The surface of Cardinium ribosome-binding factor A covered by the nanobody was a largely hydrophobic helical face, together with the loops beside it. No binding was tested in the laboratory: every structure and outcome described here was computed.

Target sequence: MVQATHAIKIKQMAKLVQRELGILFLIETARLFGGAVISVTTVDLSSDLSLAKVYLSFSLNEEQATLLQKIDGHKSTMRRLLGKRVAGKMHKIPNLKFIIDRSVMQGARVTALIDQLEAD

Starting nanobody: EVQLVESGGGLVQAGGSLRLSCAASGSNFSRSVNRWYRQAPGKQRELVASITPDGSTFYVDSVKGRFTISRDNAENTLYLQMNSLKPEDTAVYYCWDVDLVLSPKQYWGQGTQVTVSS

The two are predicted to dock like this:
């Protein structure tokens, strides 16, 4: 029961990080990342709040590894901006690790491919 | 539900000007990120210009100095003033909106065709 309450609080904070990073990407993408549409699909937040694994989906971008490298190059900027947005709501601002969310992209890609094959 | 309706496209001679409009319902542009994208035949949809809630703007290099993004919050309308048009600007132009308070879901207009003849 105590572990379940702690896990619920971690999941709530992970959703806050997901929402606020999603907003940050919307505000900052044109200036920093060239206008790709970047979505935060999931945040996996460690129990001690030291690390947030941030899963990203890209649209309108052919060079996903290149875009991820650009995002990684602005990691500390994104963390600082996140800290400003969540000030007072989280006692610790996690380090960020950005990861391409291949599960969402894989599912959508497979569905689109199946639809195309059936049309032909 | 957000709806976006673009207008103002058409055929224009190189060197000419057009002003695109995008009227919105269900969104509040004063608290939105708004963008114009374009898609030329056989190419991916690409960013043209962006405006944030605080009014800060961004332009891709190919249109910088020729295009101006703006919005009228009282009319809930986004604009793209396009000057010194080139044949390379020929594309379907799309309005894009994310109301940061309502939902982070992105919405697209239907697009308006801009054709620049040489």
């Amino acid at each position: 029961m105590v572990q379940a309450t702690h896990a619920i609080k971690i999941k709530q904070m992970a959703k806050l990080v997901q929402r606020e990073l999603g907003i940050l990407f919307l505000i900052e993408t044109a200036r920093l990342f060239g206008g790709a549409v970047i979505s935060v699909t999931t945040v996996d937040l460690s129990s001690d709040l030291s690390l947030a694994k941030v899963y990203l989906s890209f649209s309108l971008n052919e060079e996903q590894a290149t875009l991820l490298q650009k995002i990684d190059g602005h990691k500390s900027t994104m963390r600082r901006l996140l800290g400003k947005r969540v000030a007072g709501k989280m006692h610790k601002i996690p380090n960020l690790k950005f990861i391409i969310d291949r599960s969402v992209m894989q599912g959508a890609r497979v569905t689109a491919l199946i639809d195309q094959l059936e049309a032909d | 539900e957000v709806q976006l309706v673009e207008s103002g496209g058409g055929l224009v001679q190189a060197g000419g000007s057009l002003r695109l409009s995008c009227a919105a319902s269900g969104s509040n542009f004063s608290r939105s990120v708004n963008r114009w994208y374009r898609q030329a035949p056989g190419k991916q949809r690409e960013l043209v210009a962006s405006i944030t809630p605080d009014g800060s703007t961004f332009y891709v290099d190919s249109v910088k100095g020729r295009f101006t993004i703006s919005r009228d919050n009282a009319e809930n309308t986004l604009y793209l003033q396009m000057n010194s048009l080139k044949p390379e600007d020929t594309a379907v132009y799309y309005c894009w909106d994310v109301d940061l308070v309502l939902s982070p879901k992105q919405y697209w207009g239907q697009g308006t065709q801009v054709t620049v003849s040489s």

Residues are numbered sequentially along each chain, not by an antibody scheme. Mutated residues always belong to the binder, and their contact partners to the target. Each round began from the working design, the best found up to that point.

The first round, F58G, removed a CDR2 ring that lay against target Ala30 and Arg31. When binding was modelled, the result was a large loss relative to the working design. The variant could not be placed reliably, perhaps because glycine left that patch uncovered and loosened the backbone.

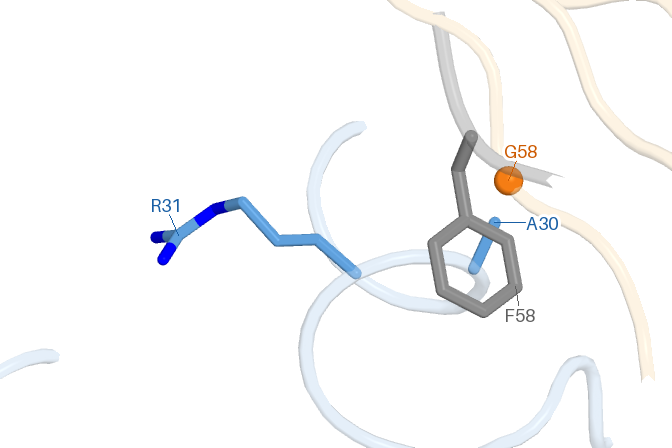
F58G beside target Ala30 and Arg31, with the old side chain gray, the new one orange and target residues blue. The close-ups each come from a single predicted structure, whose polar contacts are dashed; the text goes by what most predictions agree on, which may be fewer bonds.

F58L+L100F changed the same ring along with CDR3 Leu100, which touched target Ile23, Leu26 and Ile27. In terms of predicted binding, this was a step backward. No dependable complex emerged, and the mutations' effects could not be separated.

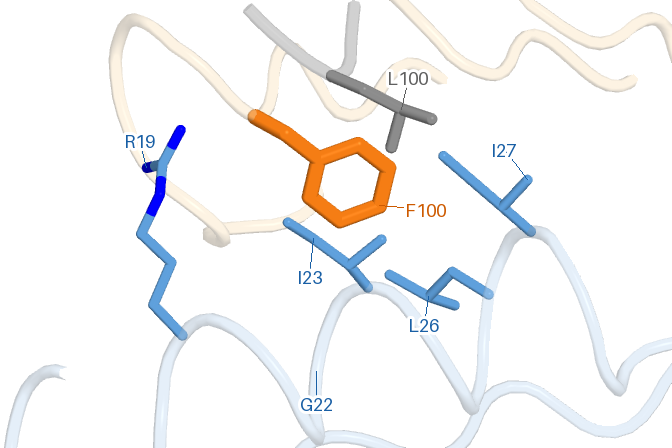
L100F with target Arg19, Gly22, Ile23, Leu26 and Ile27.

L100V shortened that leucine on its own. Afterwards, the computed affinity was about the same, and the working design was retained. Valine reached only target Ile23, but the backbone of binder Val101 gained a hydrogen bond to Arg19, which may have compensated.

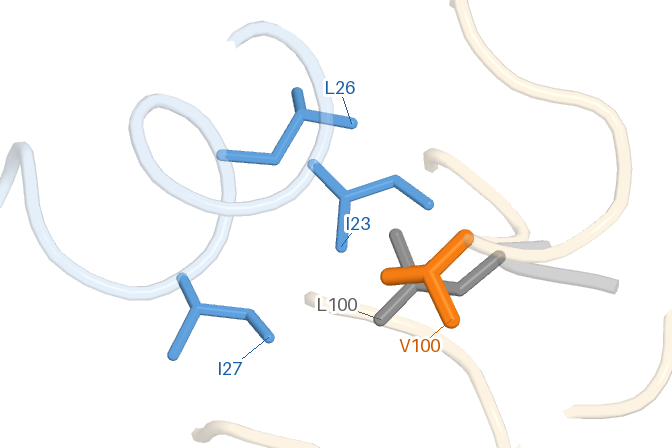
L100V with target Ile23, Leu26 and Ile27.

V98L lengthened a CDR3 side chain resting on target Leu26. The model suggested that this variant would bind far less tightly. Its position on the target was uncertain; leucine's longer reach plausibly crowded a closely fitted spot.

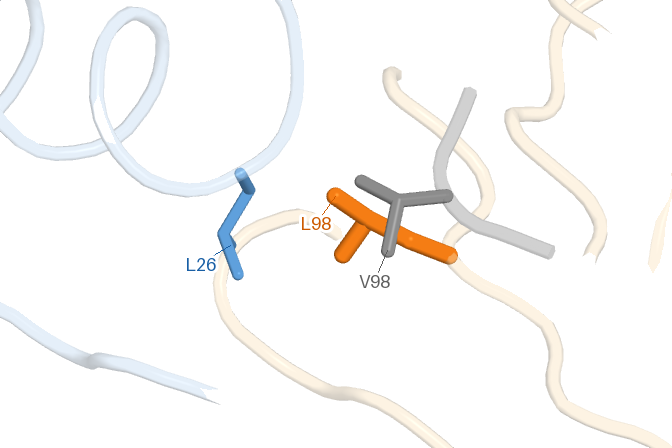
V98L beside target Leu26.

R35L replaced the CDR1 arginine that hydrogen-bonded to the backbone of target Leu26. With this mutation, the working design was expected to remain much the better binder. No convincing binding mode was found. A leucine side chain cannot donate a hydrogen bond, so an anchor had probably been removed.

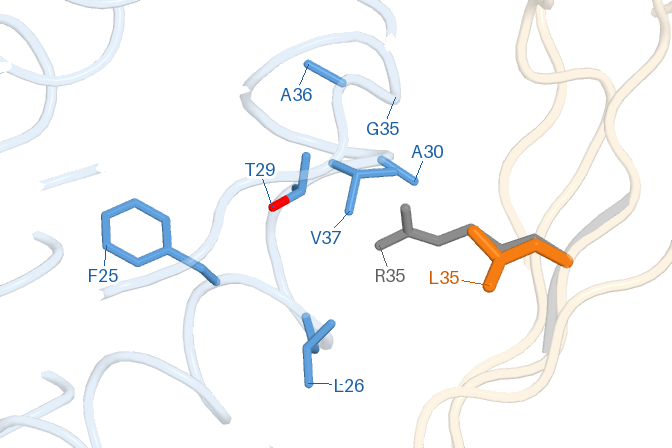
R35L, overlaid on the earlier pose, with target Leu26, Thr29, Ala30 and neighbours.

V98I added a methyl group to the valine on target Leu26. Modelled binding showed a loss relative to the working design. Isoleucine kept that contact and binder Arg35 gained a hydrogen bond to Thr29, but binder Val33 lost Leu26, suggesting that the extra bulk disturbed the surrounding fit.

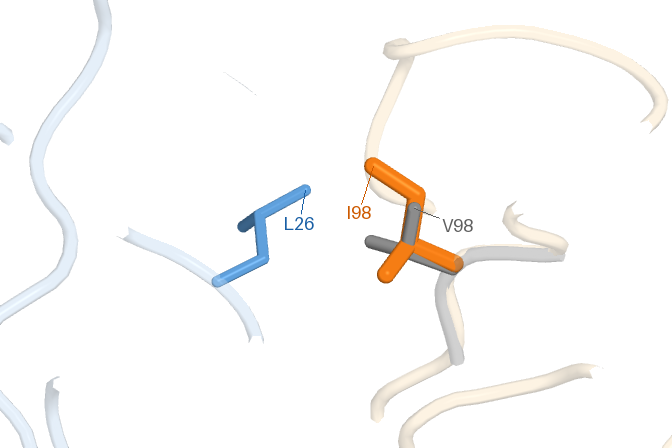
V98I beside target Leu26.

F58H put a smaller, polar ring in place of the phenylalanine on target Ala30 and Arg31. For predicted binding this was an improvement, and the variant became the working design. Histidine preserved both contacts and added a hydrogen bond to the Ala30 backbone, a likely source of the gain.

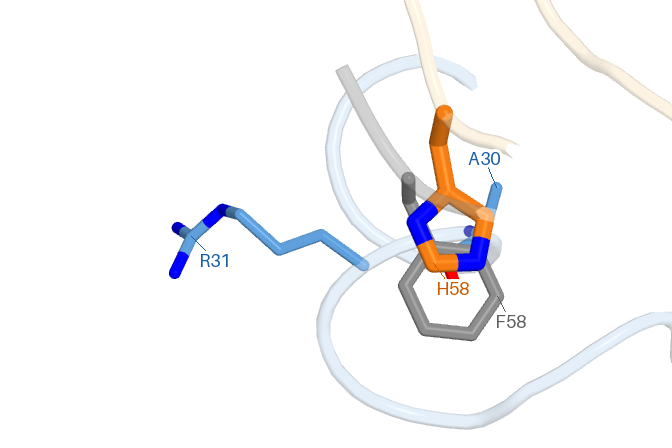
F58H with target Ala30 and Arg31.

L100Y introduced an aromatic ring where leucine met target Ile23, Leu26 and Ile27. The predicted affinity was then much lower. Tyrosine no longer reached Ile27, and its flat ring presumably fitted this aliphatic surface poorly.

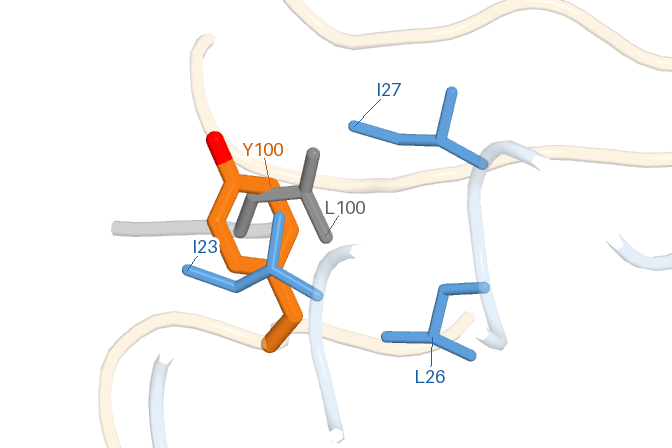
L100Y with target Ile23, Leu26 and Ile27.

V33I enlarged the CDR1 residue touching target Leu26 and Ile27. Taken alone, it was expected to bind less tightly than the working design. Isoleucine had the same partners, so the contacts did not explain the decline.

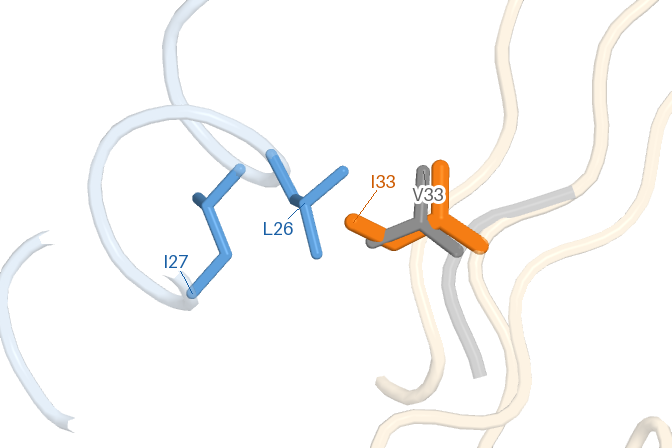
V33I with target Leu26 and Ile27.

P104L replaced a CDR3 proline that only grazed target Leu26. The variant was predicted to outperform the working design and took its place. Leucine lay against Gly22, Ile23 and Leu26, probably filling space left open by the glycine's lack of a side chain. Binder Tyr37 and Arg45 also gained contacts with target Gly35 and Leu60, respectively, and the Leu100 backbone hydrogen-bonded to target Arg19.

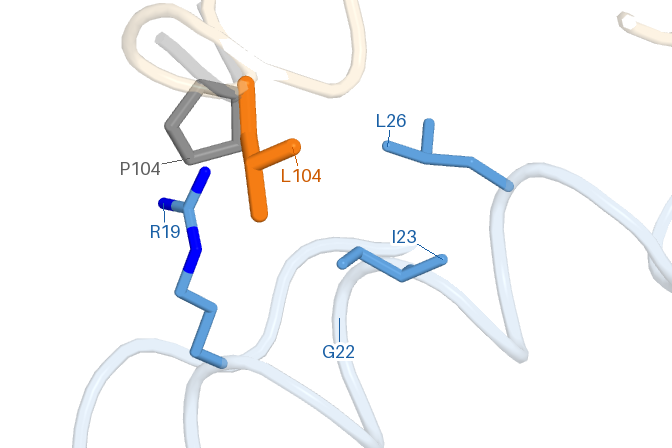
P104L with target Arg19, Gly22, Ile23 and Leu26.

V98L was then tried in this new background, where valine still contacted target Leu26. The computed result was a large loss in binding. The complex was again unresolved, implying that the intervening mutations had made no room for leucine.

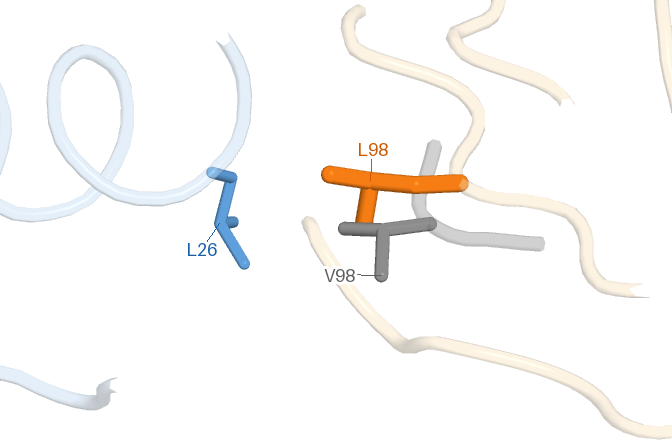
V98L beside target Leu26.

V98A+L104Y shrank the valine on target Leu26 and enlarged the leucine on Gly22, Ile23 and Leu26. In predicted binding, the pair was a step backward. Alanine still touched Leu26, while tyrosine contacted Arg19 and Ile23. Binder Gln106 gained Leu26 and a hydrogen bond to target Ser39, but binder Trp96 lost Val37, and the backbones of Leu100 and Val101 lost their bonds to target Arg19. Either mutation might have shifted the loop.

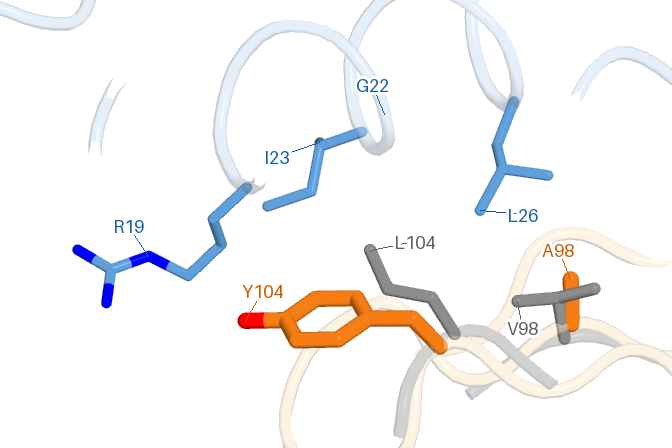
V98A+L104Y with target Arg19, Gly22, Ile23 and Leu26.

R35K+L100V altered the arginine bonded to the target's Leu26 backbone and the leucine covering Ile23, Leu26 and Ile27. The modelled affinity afterwards was much lower. Lysine merely brushed Thr29, valine kept only Ile23, and binder Trp96 lost Val37. Since L100V had been neutral in an earlier background, the lysine was the likelier cause, suggesting that positive charge alone could not replace arginine.

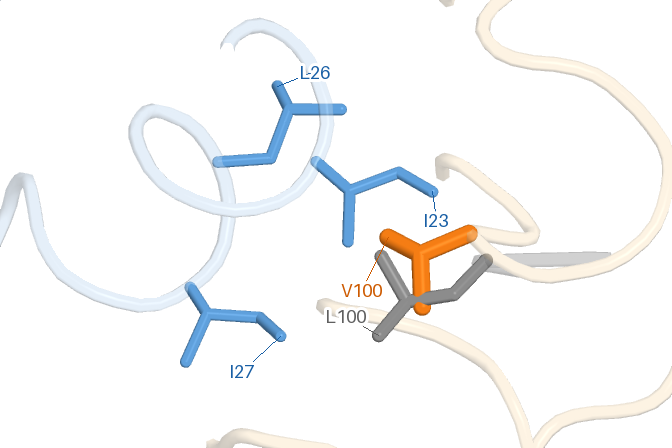
L100V with target Ile23, Leu26 and Ile27.

H58V+V101G replaced the histidine that touched target Ala30 and Arg31 and bonded to the former, along with the valine whose backbone bonded to Arg19. The pair was predicted to bind more tightly and became the working design. Val58 kept both contacts without the hydrogen bond, and Gly101 scarcely met Arg19. These contacts did not account for the gain; glycine may have let CDR3 settle more comfortably, but neither mutation was tested alone.

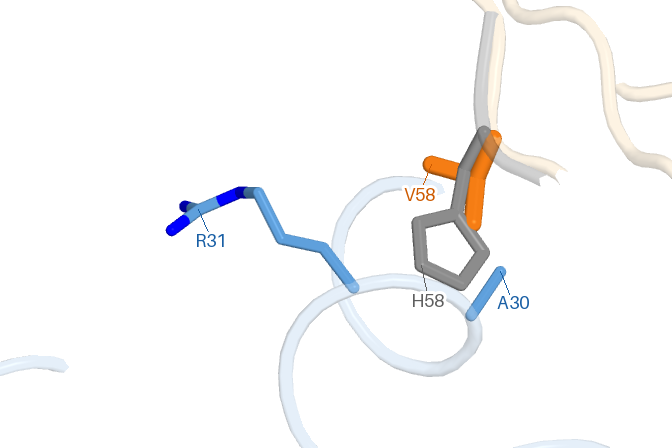
H58V with target Ala30 and Arg31.

L100W placed the largest side chain where leucine covered target Ile23, Leu26 and Ile27 and bonded through its backbone to Arg19. The working design was expected to stay by far the better binder. Tryptophan kept all these interactions, but binder Thr52 lost Ile27 and Val58 lost Arg31, as though its bulk had pushed CDR2 away from the helix.

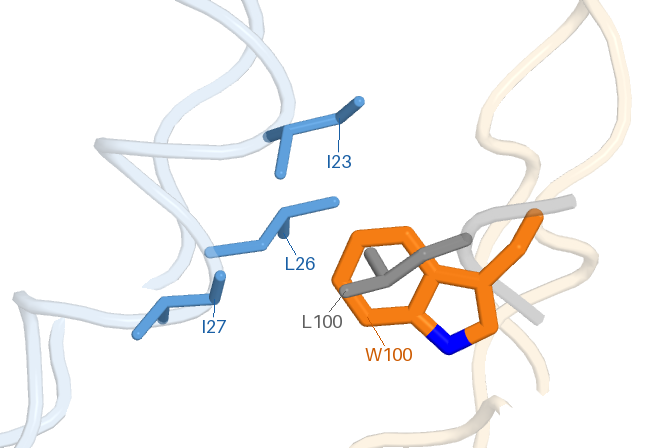
L100W with target Ile23, Leu26 and Ile27.

V98F+L100V enlarged the valine on target Leu26 while trimming the leucine on Ile23, Leu26 and Ile27. The modelled result was a large loss in binding. Phenylalanine touched Leu26 and valine only Ile23. Although binder Arg35 gained a bond to Thr29, Val58 lost target Arg31, Leu104 lost Gly22, and the backbones at 100 and 102 no longer bonded to Arg19. Crowding at position 98 would agree with earlier rounds, though it was not isolated here.

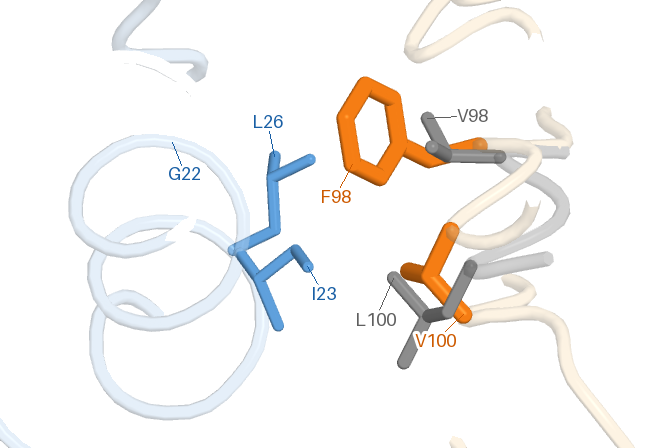
V98F+L100V, with the old binder overlaid on the new pose, beside target Gly22, Ile23 and Leu26.

G101M+L104F changed the glycine at the edge of target Arg19 and the leucine spanning Arg19, Gly22, Ile23 and Leu26. For predicted binding, this was a large step backward. Methionine hardly engaged Arg19, and phenylalanine missed Gly22. Binder Leu100 lost Ile23, and both it and Leu102 lost their backbone bonds to Arg19, suggesting that one or both larger residues displaced the loop.

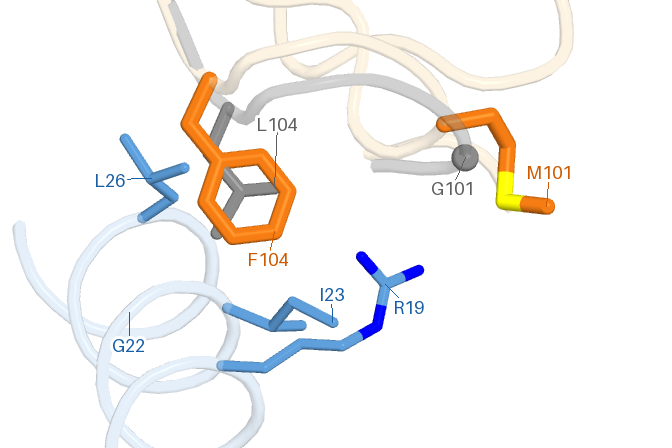
G101M+L104F with target Arg19, Gly22, Ile23 and Leu26.

R35V+L102E replaced the arginine bonded to the target's Leu26 backbone and the leucine whose backbone bonded to Arg19. The predicted affinity was much lower. No trustworthy arrangement was obtained, so any pairing of glutamate with Arg19 could not be judged. Losing the arginine may have been enough, as with R35L.

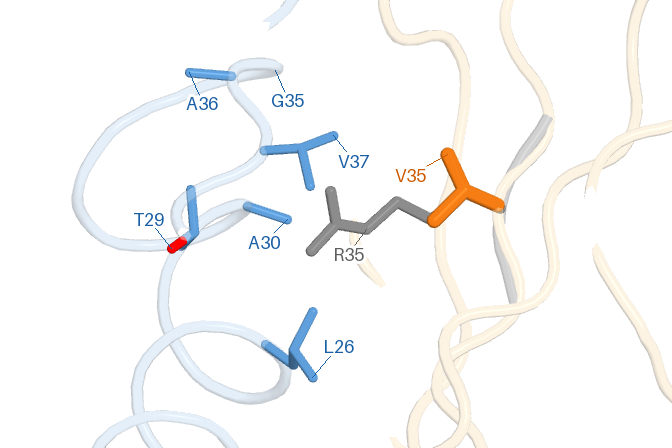
R35V, overlaid on the earlier pose, with target Leu26, Thr29, Ala30 and neighbours.

The best design overall came from the H58V+V101G round and differed from the start by F58V+V101G+P104L. It was predicted to bind far better than the starting nanobody, with a confidently modelled interface.

Final nanobody: EVQLVESGGGLVQAGGSLRLSCAASGSNFSRSVNRWYRQAPGKQRELVASITPDGSTVYVDSVKGRFTISRDNAENTLYLQMNSLKPEDTAVYYCWDVDLGLSLKQYWGQGTQVTVSS

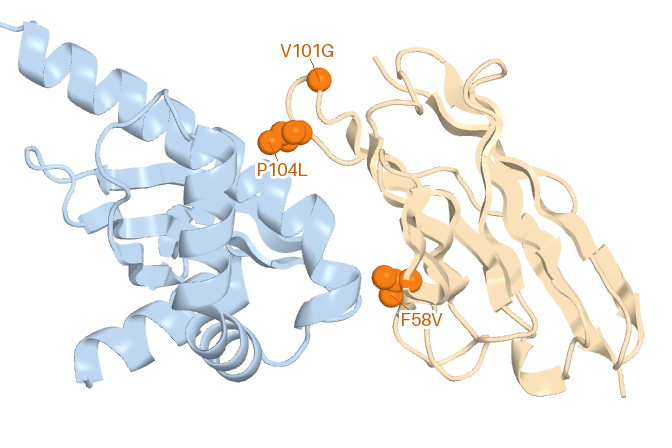
The final complex, with the target pale blue, the binder pale orange and side chains that differ from the start as orange spheres.

The predictions favored a close aliphatic fit around target Ile23, Leu26 and Ile27. The binder supplied this with valines at 33 and 98 and leucines at 100 and 104, the last also covering target Gly22. They favored arginine at 35, bonded to the Leu26 backbone, and a CDR3 backbone able to hydrogen-bond to target Arg19, with glycine at 101 in the best design. Position 58 appeared to need a side chain against target Ala30 and Arg31, with histidine or, alongside Gly101, valine serving well.

Binder Tyr37, Gln44, Arg45, Leu47, Trp96, Gln106 and Trp108 completed the interface, mainly over the target's adjoining loops and strands, but were never varied. The predictions argued against glycine at 58, replacing Arg35, enlarging Val33 or Val98, and aromatic rings at 100. Rings at 104 also fared poorly, though only in paired mutations. On this surface, a matching shape appeared to matter more than added hydrophobic bulk.